The target is a MerR family transcriptional regulator from Actinomycetes, possibly just one domain of it.

Target sequence: MQIGELASIVNASVRAIRYYEEQGLLRSGRTGRGHRVYDSDAVWRVRTIQQLYAAGLSSKTIRELDTCLGPRLLTPAQIDGLRAELKQLDAKATELGKARRRLAAIIDSSELVERGVTVAVALPGPTA

Starting nanobody, numbered sequentially along the chain: EVQLVESGGGLVQAGGSLRLSCVASGITLKNKFLAWYRQPPGNERDWVATINGDKTFYADSVKGRFTVSRDNAKNTLYLQMNSLEPEDTATYYCWDDEYFIWGQGTLVTVSS

Predicted structure:
Amino acid sequence: MQIGELASIVNASVRAIRYYEEQGLLRSGRTGRGHRVYDSDAVWRVRTIQQLYAAGLSSKTIRELDTCLGPRLLTPAQIDGLRAELKQLDAKATELGKARRRLAAIIDSSELVERGVTVAVALPGPTA
Amino acid sequence: EVQLVESGGGLVQAGGSLRLSCVASGITLKNKFLAWYRQPPGNERDWVATINGDKTFYADSVKGRFTVSRDNAKNTLYLQMNSLEPEDTATYYCWDDEYFIWGQGTLVTVSS
Repeated sequence: MQIGELASIVNASVRAIRYYEEQGLLRSGRTGRGHRVYDSDAVWRVRTIQQLYAAGLSSKTIRELDTCLGPRLLTPAQIDGLRAELKQLDAKATELGKARRRLAAIIDSSELVERGVTVAVALPGPTA
Repeated sequence: EVQLVESGGGLVQAGGSLRLSCVASGITLKNKFLAWYRQPPGNERDWVATINGDKTFYADSVKGRFTVSRDNAKNTLYLQMNSLEPEDTATYYCWDDEYFIWGQGTLVTVSS
């Protein structure tokens, strides 16, 4: 299939597909006229690239996983790499959760004072 | 425990029809990118059809013969296969790109 058809199937711009090639994540063949062509594997590969970017992985990390994504098994080393990325995401999610709980507690305490409830305003106390 | 389970495969004569089902559990199929693939005996998996939101797309070899659809109430992806040919003989898989999940496949055999 040519780049325009692939872009439509995966709901991406032609520019995004060219960017994936530039990053070494996607390969194309050429017609006799020099036009880019993609095999059927390109559909699942582009969707996989999109999901890995959405998970916050770098182009470098995705390149290291490139040949084993989809219907093939990942190596133990590749699985360990993904676990390290997941651990970093979990840490960021935890810190974001703490920030959210602190703001929520400040709002709740301010609403209690506004309603005329005379209490010692508790400092926001995050719970895990 | 996200699972995709394909069914509806079997033996059919050339020119016949089958409807494959892919029932999901642990995920909701509404509005997702979902695909059918097939693996002919001794060959690699080939893309067959995609549903992406309201849009459908087909490999050239199946255009006009196959129809992909989704039933949100039953959380099921379908592949209606008409005018079957011996070249359509394969194990058929559904695929979800969010969780990188394949079903276990359902075998379709088209006899001449």

All structures and binding outcomes here are computed predictions, and none has been measured.

## Variant 1

What does N52Q, in the binder's CDR2, do to the starting design?

Result: Predicted binding is about the same. N52 hydrogen-bonds to the backbone of target I9, whereas the longer glutamine rests against target N11. Binder T50 also loses touch with I9. The new contact may roughly offset these losses, and the starting design remains the current lead.

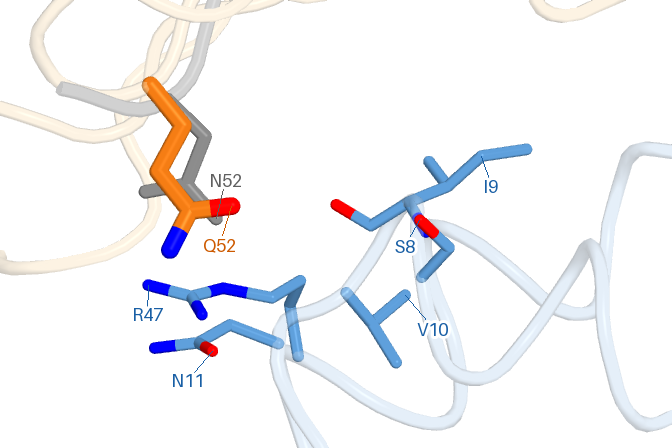
N52Q near target I9 and N11, with the old side chain gray, the new one orange and target residues blue. These views use one predicted model apiece and draw its polar contacts as dashes; only those that persist from model to model count as bonds in the text.

## Variant 2

How does the binder fare with F33L in CDR1, F57Y in CDR2 and D97E in CDR3?

Result: It is far less likely to bind, by the model. In the current lead, F33 lies against target I9 and R47, F57 covers target S8 and I9, and D97 forms a salt bridge with R47 and a hydrogen bond with target Q51. The variant cannot be placed reliably, so these conservative-looking substitutions cannot be judged separately.

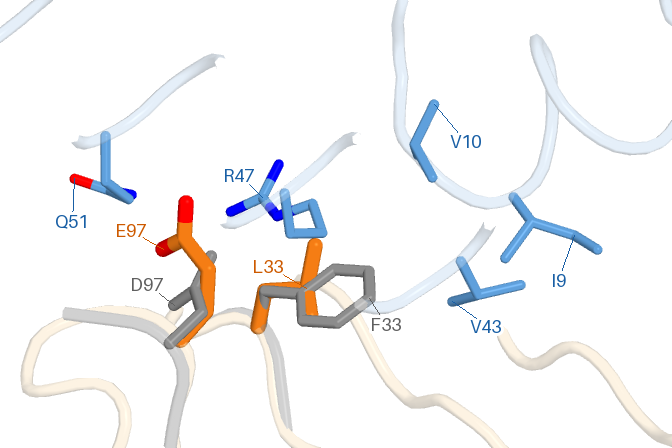
D97E and F33L, laid onto the earlier pose, near target I9, R47 and Q51.

## Variant 3

What follows from combining F33K, T50R and N52M?

Result: The combination is expected to reduce affinity sharply, and no dependable pose emerges. All three original residues touch target I9. Lysine and arginine would bring charge to this greasy side chain, with K33 also near the positive target R47, while methionine cannot repeat the hydrogen bond of N52. Any of these could contribute.

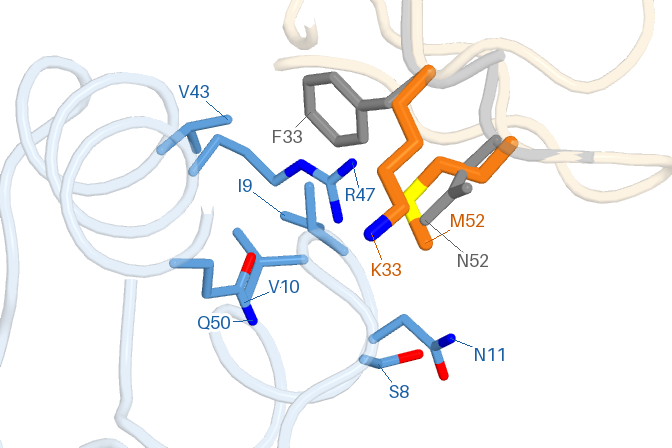
F33K and N52M, laid onto the earlier pose, near target I9, N11 and R47.

## Variant 4

What happens when F33L is joined by W95Y and D97L in CDR3?

Result: Predicted binding is much weaker, and the binder's position is uncertain. In the current lead, W95 sits against target W44 and R47, while F33 and D97 also meet R47. Shrinking two aromatic side chains and removing the acid may leave this target helix poorly held, though no single cause is isolated.

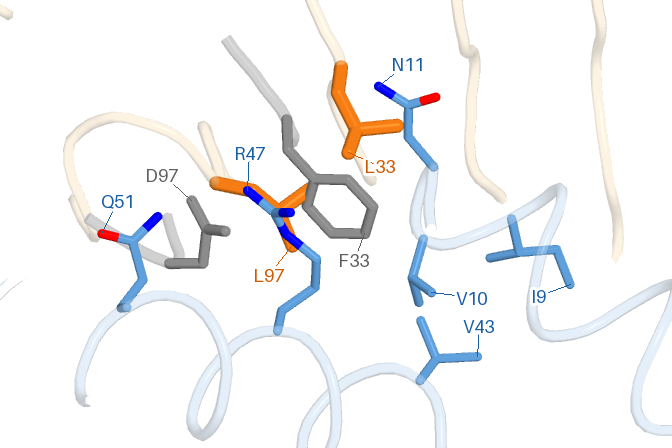
D97L and F33L near target I9, R47 and Q51.

## Variant 5

What is the effect of T50I in CDR2?

Result: This substitution is expected to enhance affinity. Both residues touch target I9, but isoleucine replaces the hydroxyl with hydrocarbon, plausibly a better match for a nonpolar neighbor. Binder D46 and W47 gain hydrogen bonds to target S40, and binder D60 no longer sits near the like-charged target E5. In exchange, binder Y37 loses its bond to the backbone of target W44, and W47 leaves target M1. T50I is carried forward in the current lead.

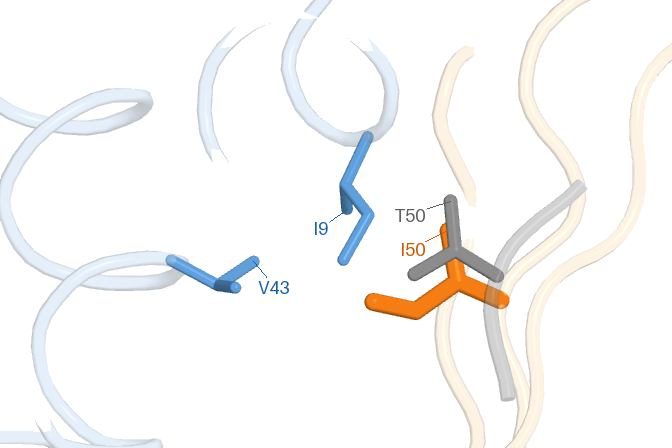
T50I beside target I9 and V43.

## Variant 6

With I50 in place, how does F57I perform?

Result: The model finds this variant much less likely to bind. F57 covers target S8 and I9, while I57 meets target M1 and V43 in a shifted pose. Binder F33 and W47 both leave I9, and the bond from D46 to target S40 disappears. F33 picks up target V43 and W44, and I50 picks up V43, but in this background the trade appears to be a poor one.

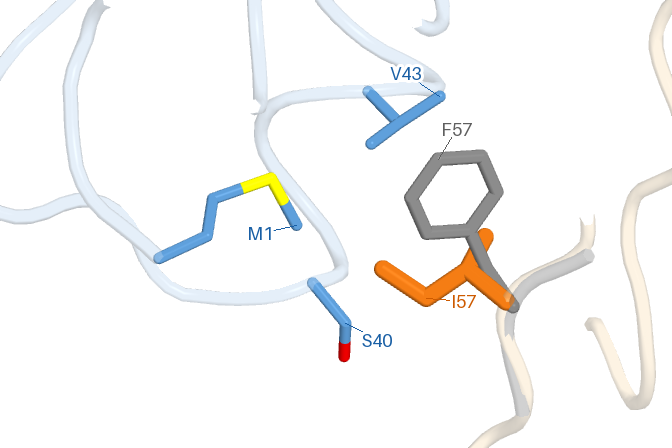
F57I near target M1, S40 and V43, with the old binder laid onto the new pose.

## Variant 7

What does D97I do on its own?

Result: Predicted binding is far weaker, with no trustworthy placement of the binder. Isoleucine can form neither the aspartate's salt bridge with target R47 nor its hydrogen bond with target Q51. A compact, branched hydrocarbon probably offers these long polar side chains too little in return.

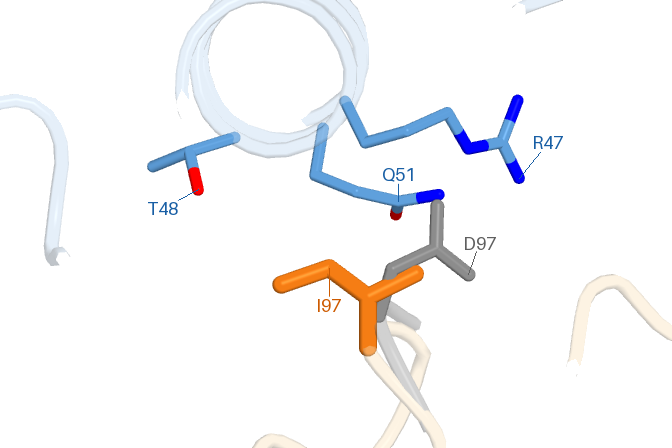
D97I near target R47, T48 and Q51.

## Variant 8

How does the current lead respond to F57K?

Result: A large reduction in affinity is expected. K57 forms a salt bridge with target E5 and still touches target I9, but gives up S8. Binder K55 gains a hydrogen bond to the S8 backbone, and F33 and I50 reach target V43. As with F57I, however, F33 and W47 leave I9 and D46 loses target S40. The new salt bridge seems insufficient to pay for losing the ring.

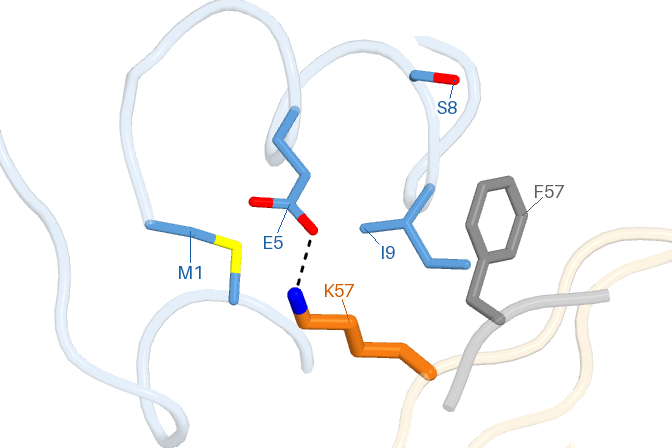
F57K near target E5, S8 and I9.

## Variant 9

What comes of enlarging the CDR1 ring with F33W?

Result: By the model, the variant is about as likely to bind as the current lead. W33 keeps contact with target R47, adds target V43 and hydrogen-bonds to the backbone of target I9. Meanwhile binder N52 loses its own bond to I9, W47 loses its bond to target S40, and W95 leaves R47. Gains and losses appear to cancel, and F33 stays.

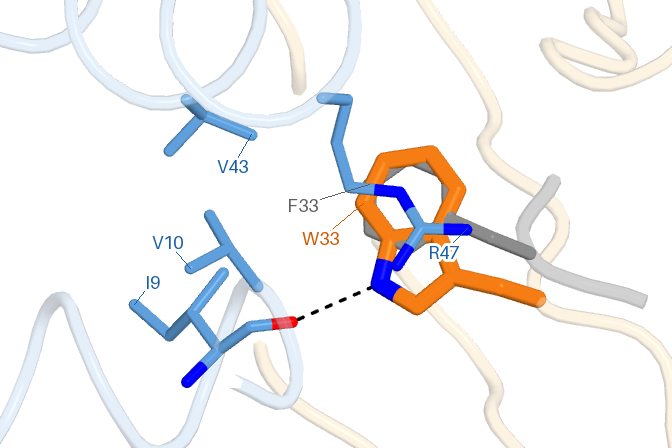
F33W among target I9, V10, V43 and R47.

## Variant 10

What happens when F57I is combined with D97Y and F100R in CDR3?

Result: Predicted binding is stronger, and all three substitutions enter the current lead. The pose shifts. Y97 gives up the salt bridge but spreads across target W44, R47, Q51 and L69, retaining a hydrogen bond to Q51. R100 touches L69, where F100 had met target T48, Q51 and L52. I57 lies against target M1, E5 and I9. Binder F33 gains target V43 and W44, and A35 also reaches W44, while the hydrogen bonds to target S40 and the contact of binder W47 with I9 are lost.

Closer packing around W44 may explain the gain, but no single substitution can be credited. F57I alone was strongly unfavorable, so its effect seems to depend on its companions.

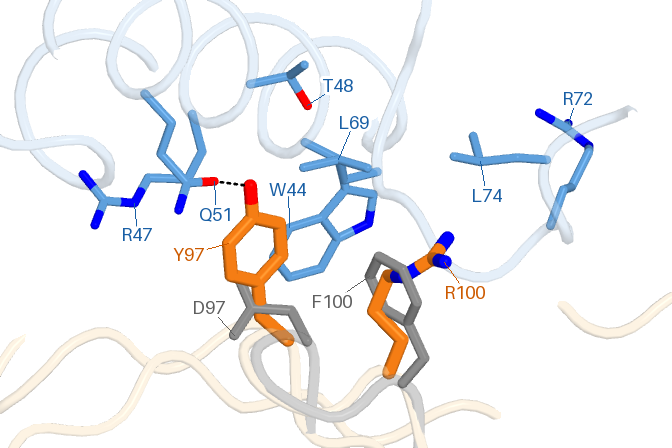
D97Y and F100R near target W44, R47, Q51 and L69, with the old binder laid onto the new pose.

## Variant 11

How does an aromatic ring fare at position 57 now, with I57Y?

Result: The substitution is expected to reduce affinity greatly, and the model settles on no reliable pose. I57 fits against target M1, E5 and I9. Phenylalanine served here in the earlier arrangement, but the new one may lack room for a ring bearing a hydroxyl.

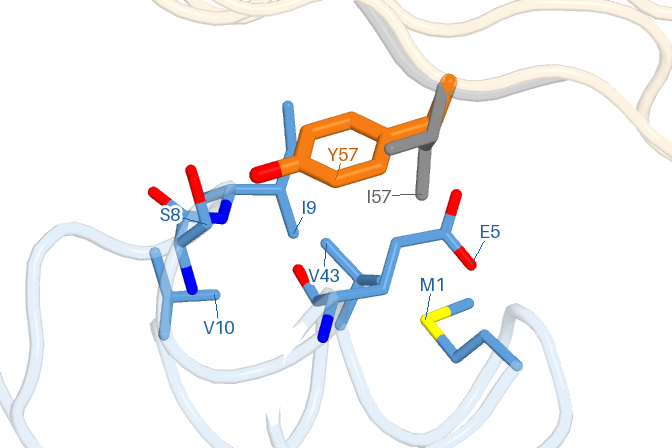
I57Y, laid onto the earlier pose, near target M1, E5 and I9.

## Variant 12

What does F33K do as a single substitution?

Result: The binder becomes far less likely to bind, by the model, and its placement is unresolved. F33 now nestles among target V10, V43, W44 and R47. Lysine would put a positive charge in mostly nonpolar surroundings and next to an arginine, which probably explains why it fares so differently from the tryptophan tried earlier.

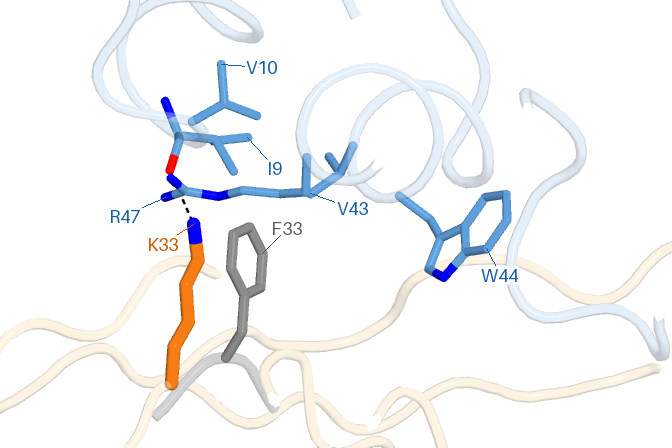
F33K among target V10, V43, W44 and R47.

## Variant 13

What is the consequence of W95H in CDR3?

Result: Predicted binding weakens markedly. W95 spans target W44, G70 and P71, whereas the smaller, more polar histidine only grazes W44. The pose shifts, and binder F33, A35 and Y37 all lose their hold on W44. New contacts from I50 to target I9, Y97 to V43 and R100 to W44 do not appear to compensate. The broad indole ring likely supports the whole cluster around W44.

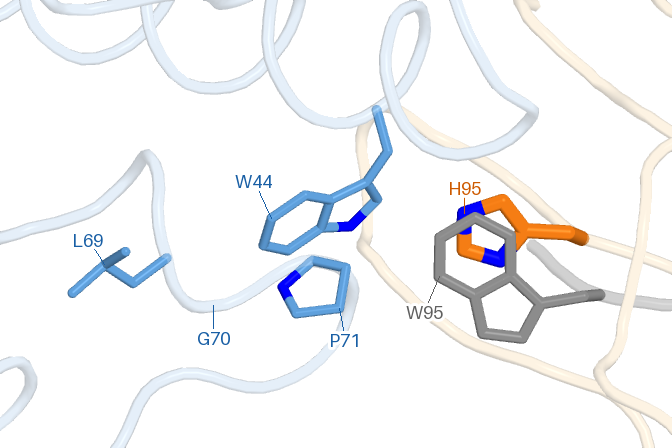
W95H near target W44, G70 and P71.

## Variant 14

How does N52P affect the current lead?

Result: Affinity is expected to fall steeply, and no credible complex is predicted. N52 touches target I9 and hydrogen-bonds to its backbone. Proline cannot donate that bond and also constrains the binder's backbone. Since N52Q lost the bond harmlessly in the earlier pose, distortion of CDR2 may be the larger problem.

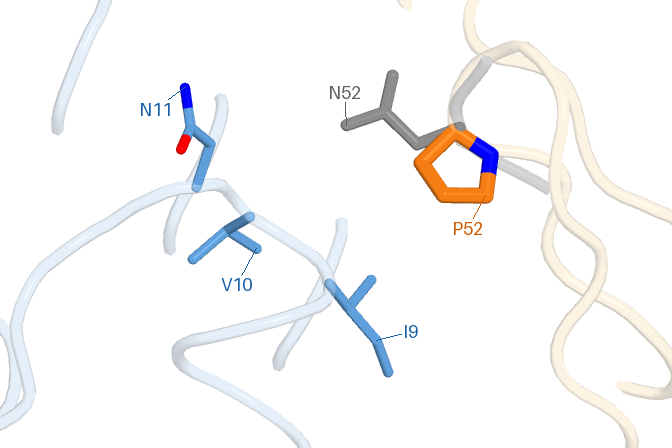
N52P near target I9, V10 and N11.

## Variant 15

What do F33W, L34P and I50T do together?

Result: This variant is much less likely to bind, by the model, and cannot be positioned with confidence. I50T undoes an earlier gain at a residue that now contacts target S40, V43 and W44. Binder L34 only brushes W44, but proline could disturb the strand carrying F33 and A35. F33W was neutral before the pose changed, and its share here is unknown.

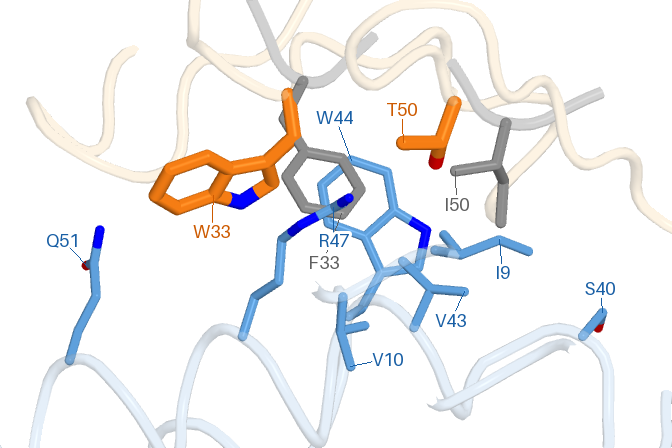
F33W and I50T near target S40, V43, W44 and R47.

## Variant 16

How does the set L34Y, N52Q and R100S fare?

Result: Predicted binding is far weaker, with no well-defined pose. Serine is probably too short to reach target L69 as R100 does, and glutamine may lose the bond to target I9 again. L34 has little target contact, so a bulky tyrosine might instead upset the binder's own packing. These possibilities cannot be separated.

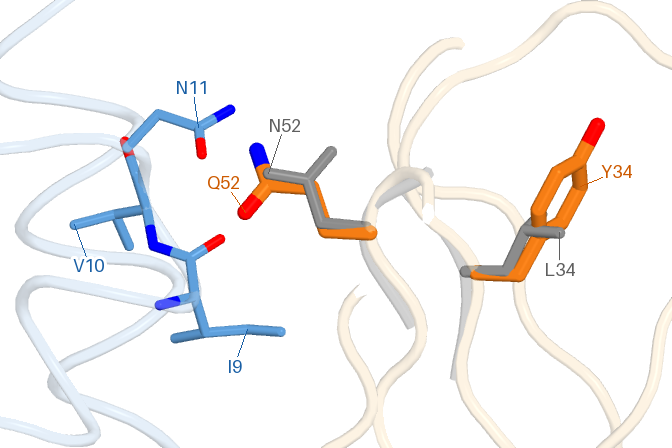
N52Q and L34Y, laid onto the earlier pose, near target I9, V10 and N11.

## Variant 17

What results from K55A and I57M in CDR2, together with Y97F?

Result: Together they are expected to reduce affinity substantially, leaving the pose in doubt. Alanine removes the side chain of K55, a residue that hydrogen-bonds to target N11 and the S8 backbone. Methionine changes the shape presented to target M1, E5 and I9, and phenylalanine lacks the hydroxyl that Y97 can offer target Q51. Which change matters most is not established.

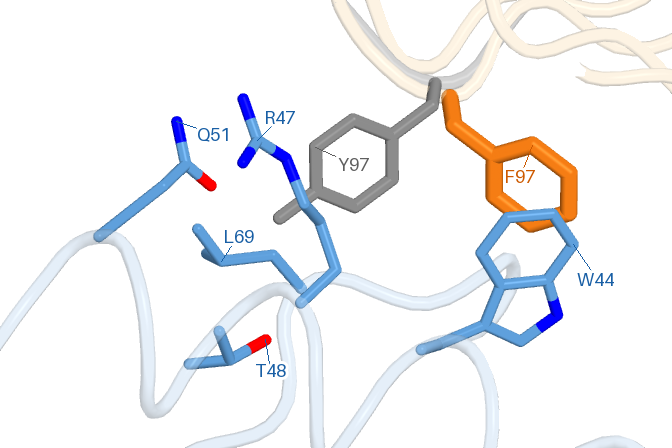
Y97F, laid onto the earlier pose, near target W44, R47, Q51 and L69.

## Variant 18

What does Y97W do to the current lead?

Result: Predicted binding is essentially unchanged. W97 keeps the contacts with target W44, R47 and L69 but loses Q51, including the hydrogen bond. This suggests that a broad aromatic face can do the job without that bond. Y97 is retained.

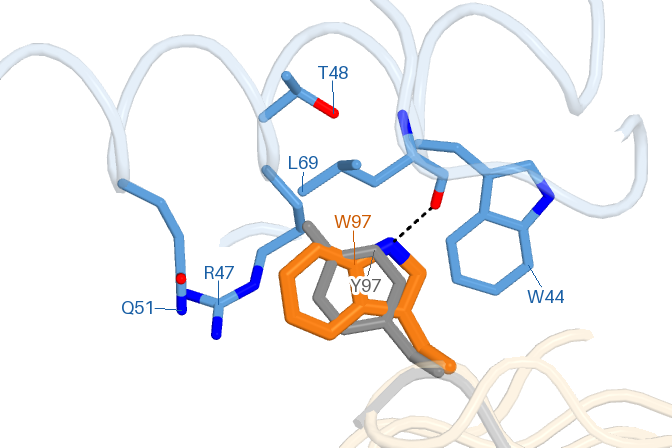
Y97W near target W44, R47, Q51 and L69.

## What this target wants from a binder

The best design overall is variant 10, carrying T50I, F57I, D97Y and F100R. Its predicted binding is much stronger than that of the starting design, although the modelled interface is only moderately certain.

Final sequence: EVQLVESGGGLVQAGGSLRLSCVASGITLKNKFLAWYRQPPGNERDWVAIINGDKTIYADSVKGRFTVSRDNAKNTLYLQMNSLEPEDTATYYCWDYEYRIWGQGTLVTVSS

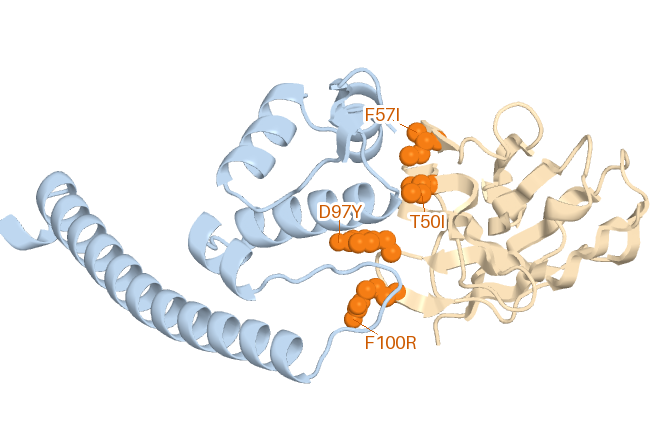
The final complex, with the target pale blue, the binder pale orange and side chains that differ from the start as orange spheres.

The predictions favor a largely aromatic, nonpolar surface around target V43, W44 and R47. On the binder, that means a ring at 33, isoleucine over threonine at 50, tryptophan at 95, and tyrosine or tryptophan at 97. Binder A35 and Y37 complete the cluster around W44, while Y37, W95, R100 and W102 meet the target loop from L69 to P71.

Near target S8, I9 and N11, the favored design keeps the hydrogen-bonding N52 and K55, though K55 was never changed alone. The choice at 57 depends on context: phenylalanine is preferred in the earlier pose, and isoleucine is favored only in the company of Y97 and R100.

The predictions disfavor lysine at 33 or 57, proline at 52, histidine at 95, isoleucine at 97, and tyrosine at 57 in the final pose. They also suggest that a salt bridge is no reason in itself to prefer a residue here: the one from K57 comes with much weaker predicted binding, and the best design does without the one from D97.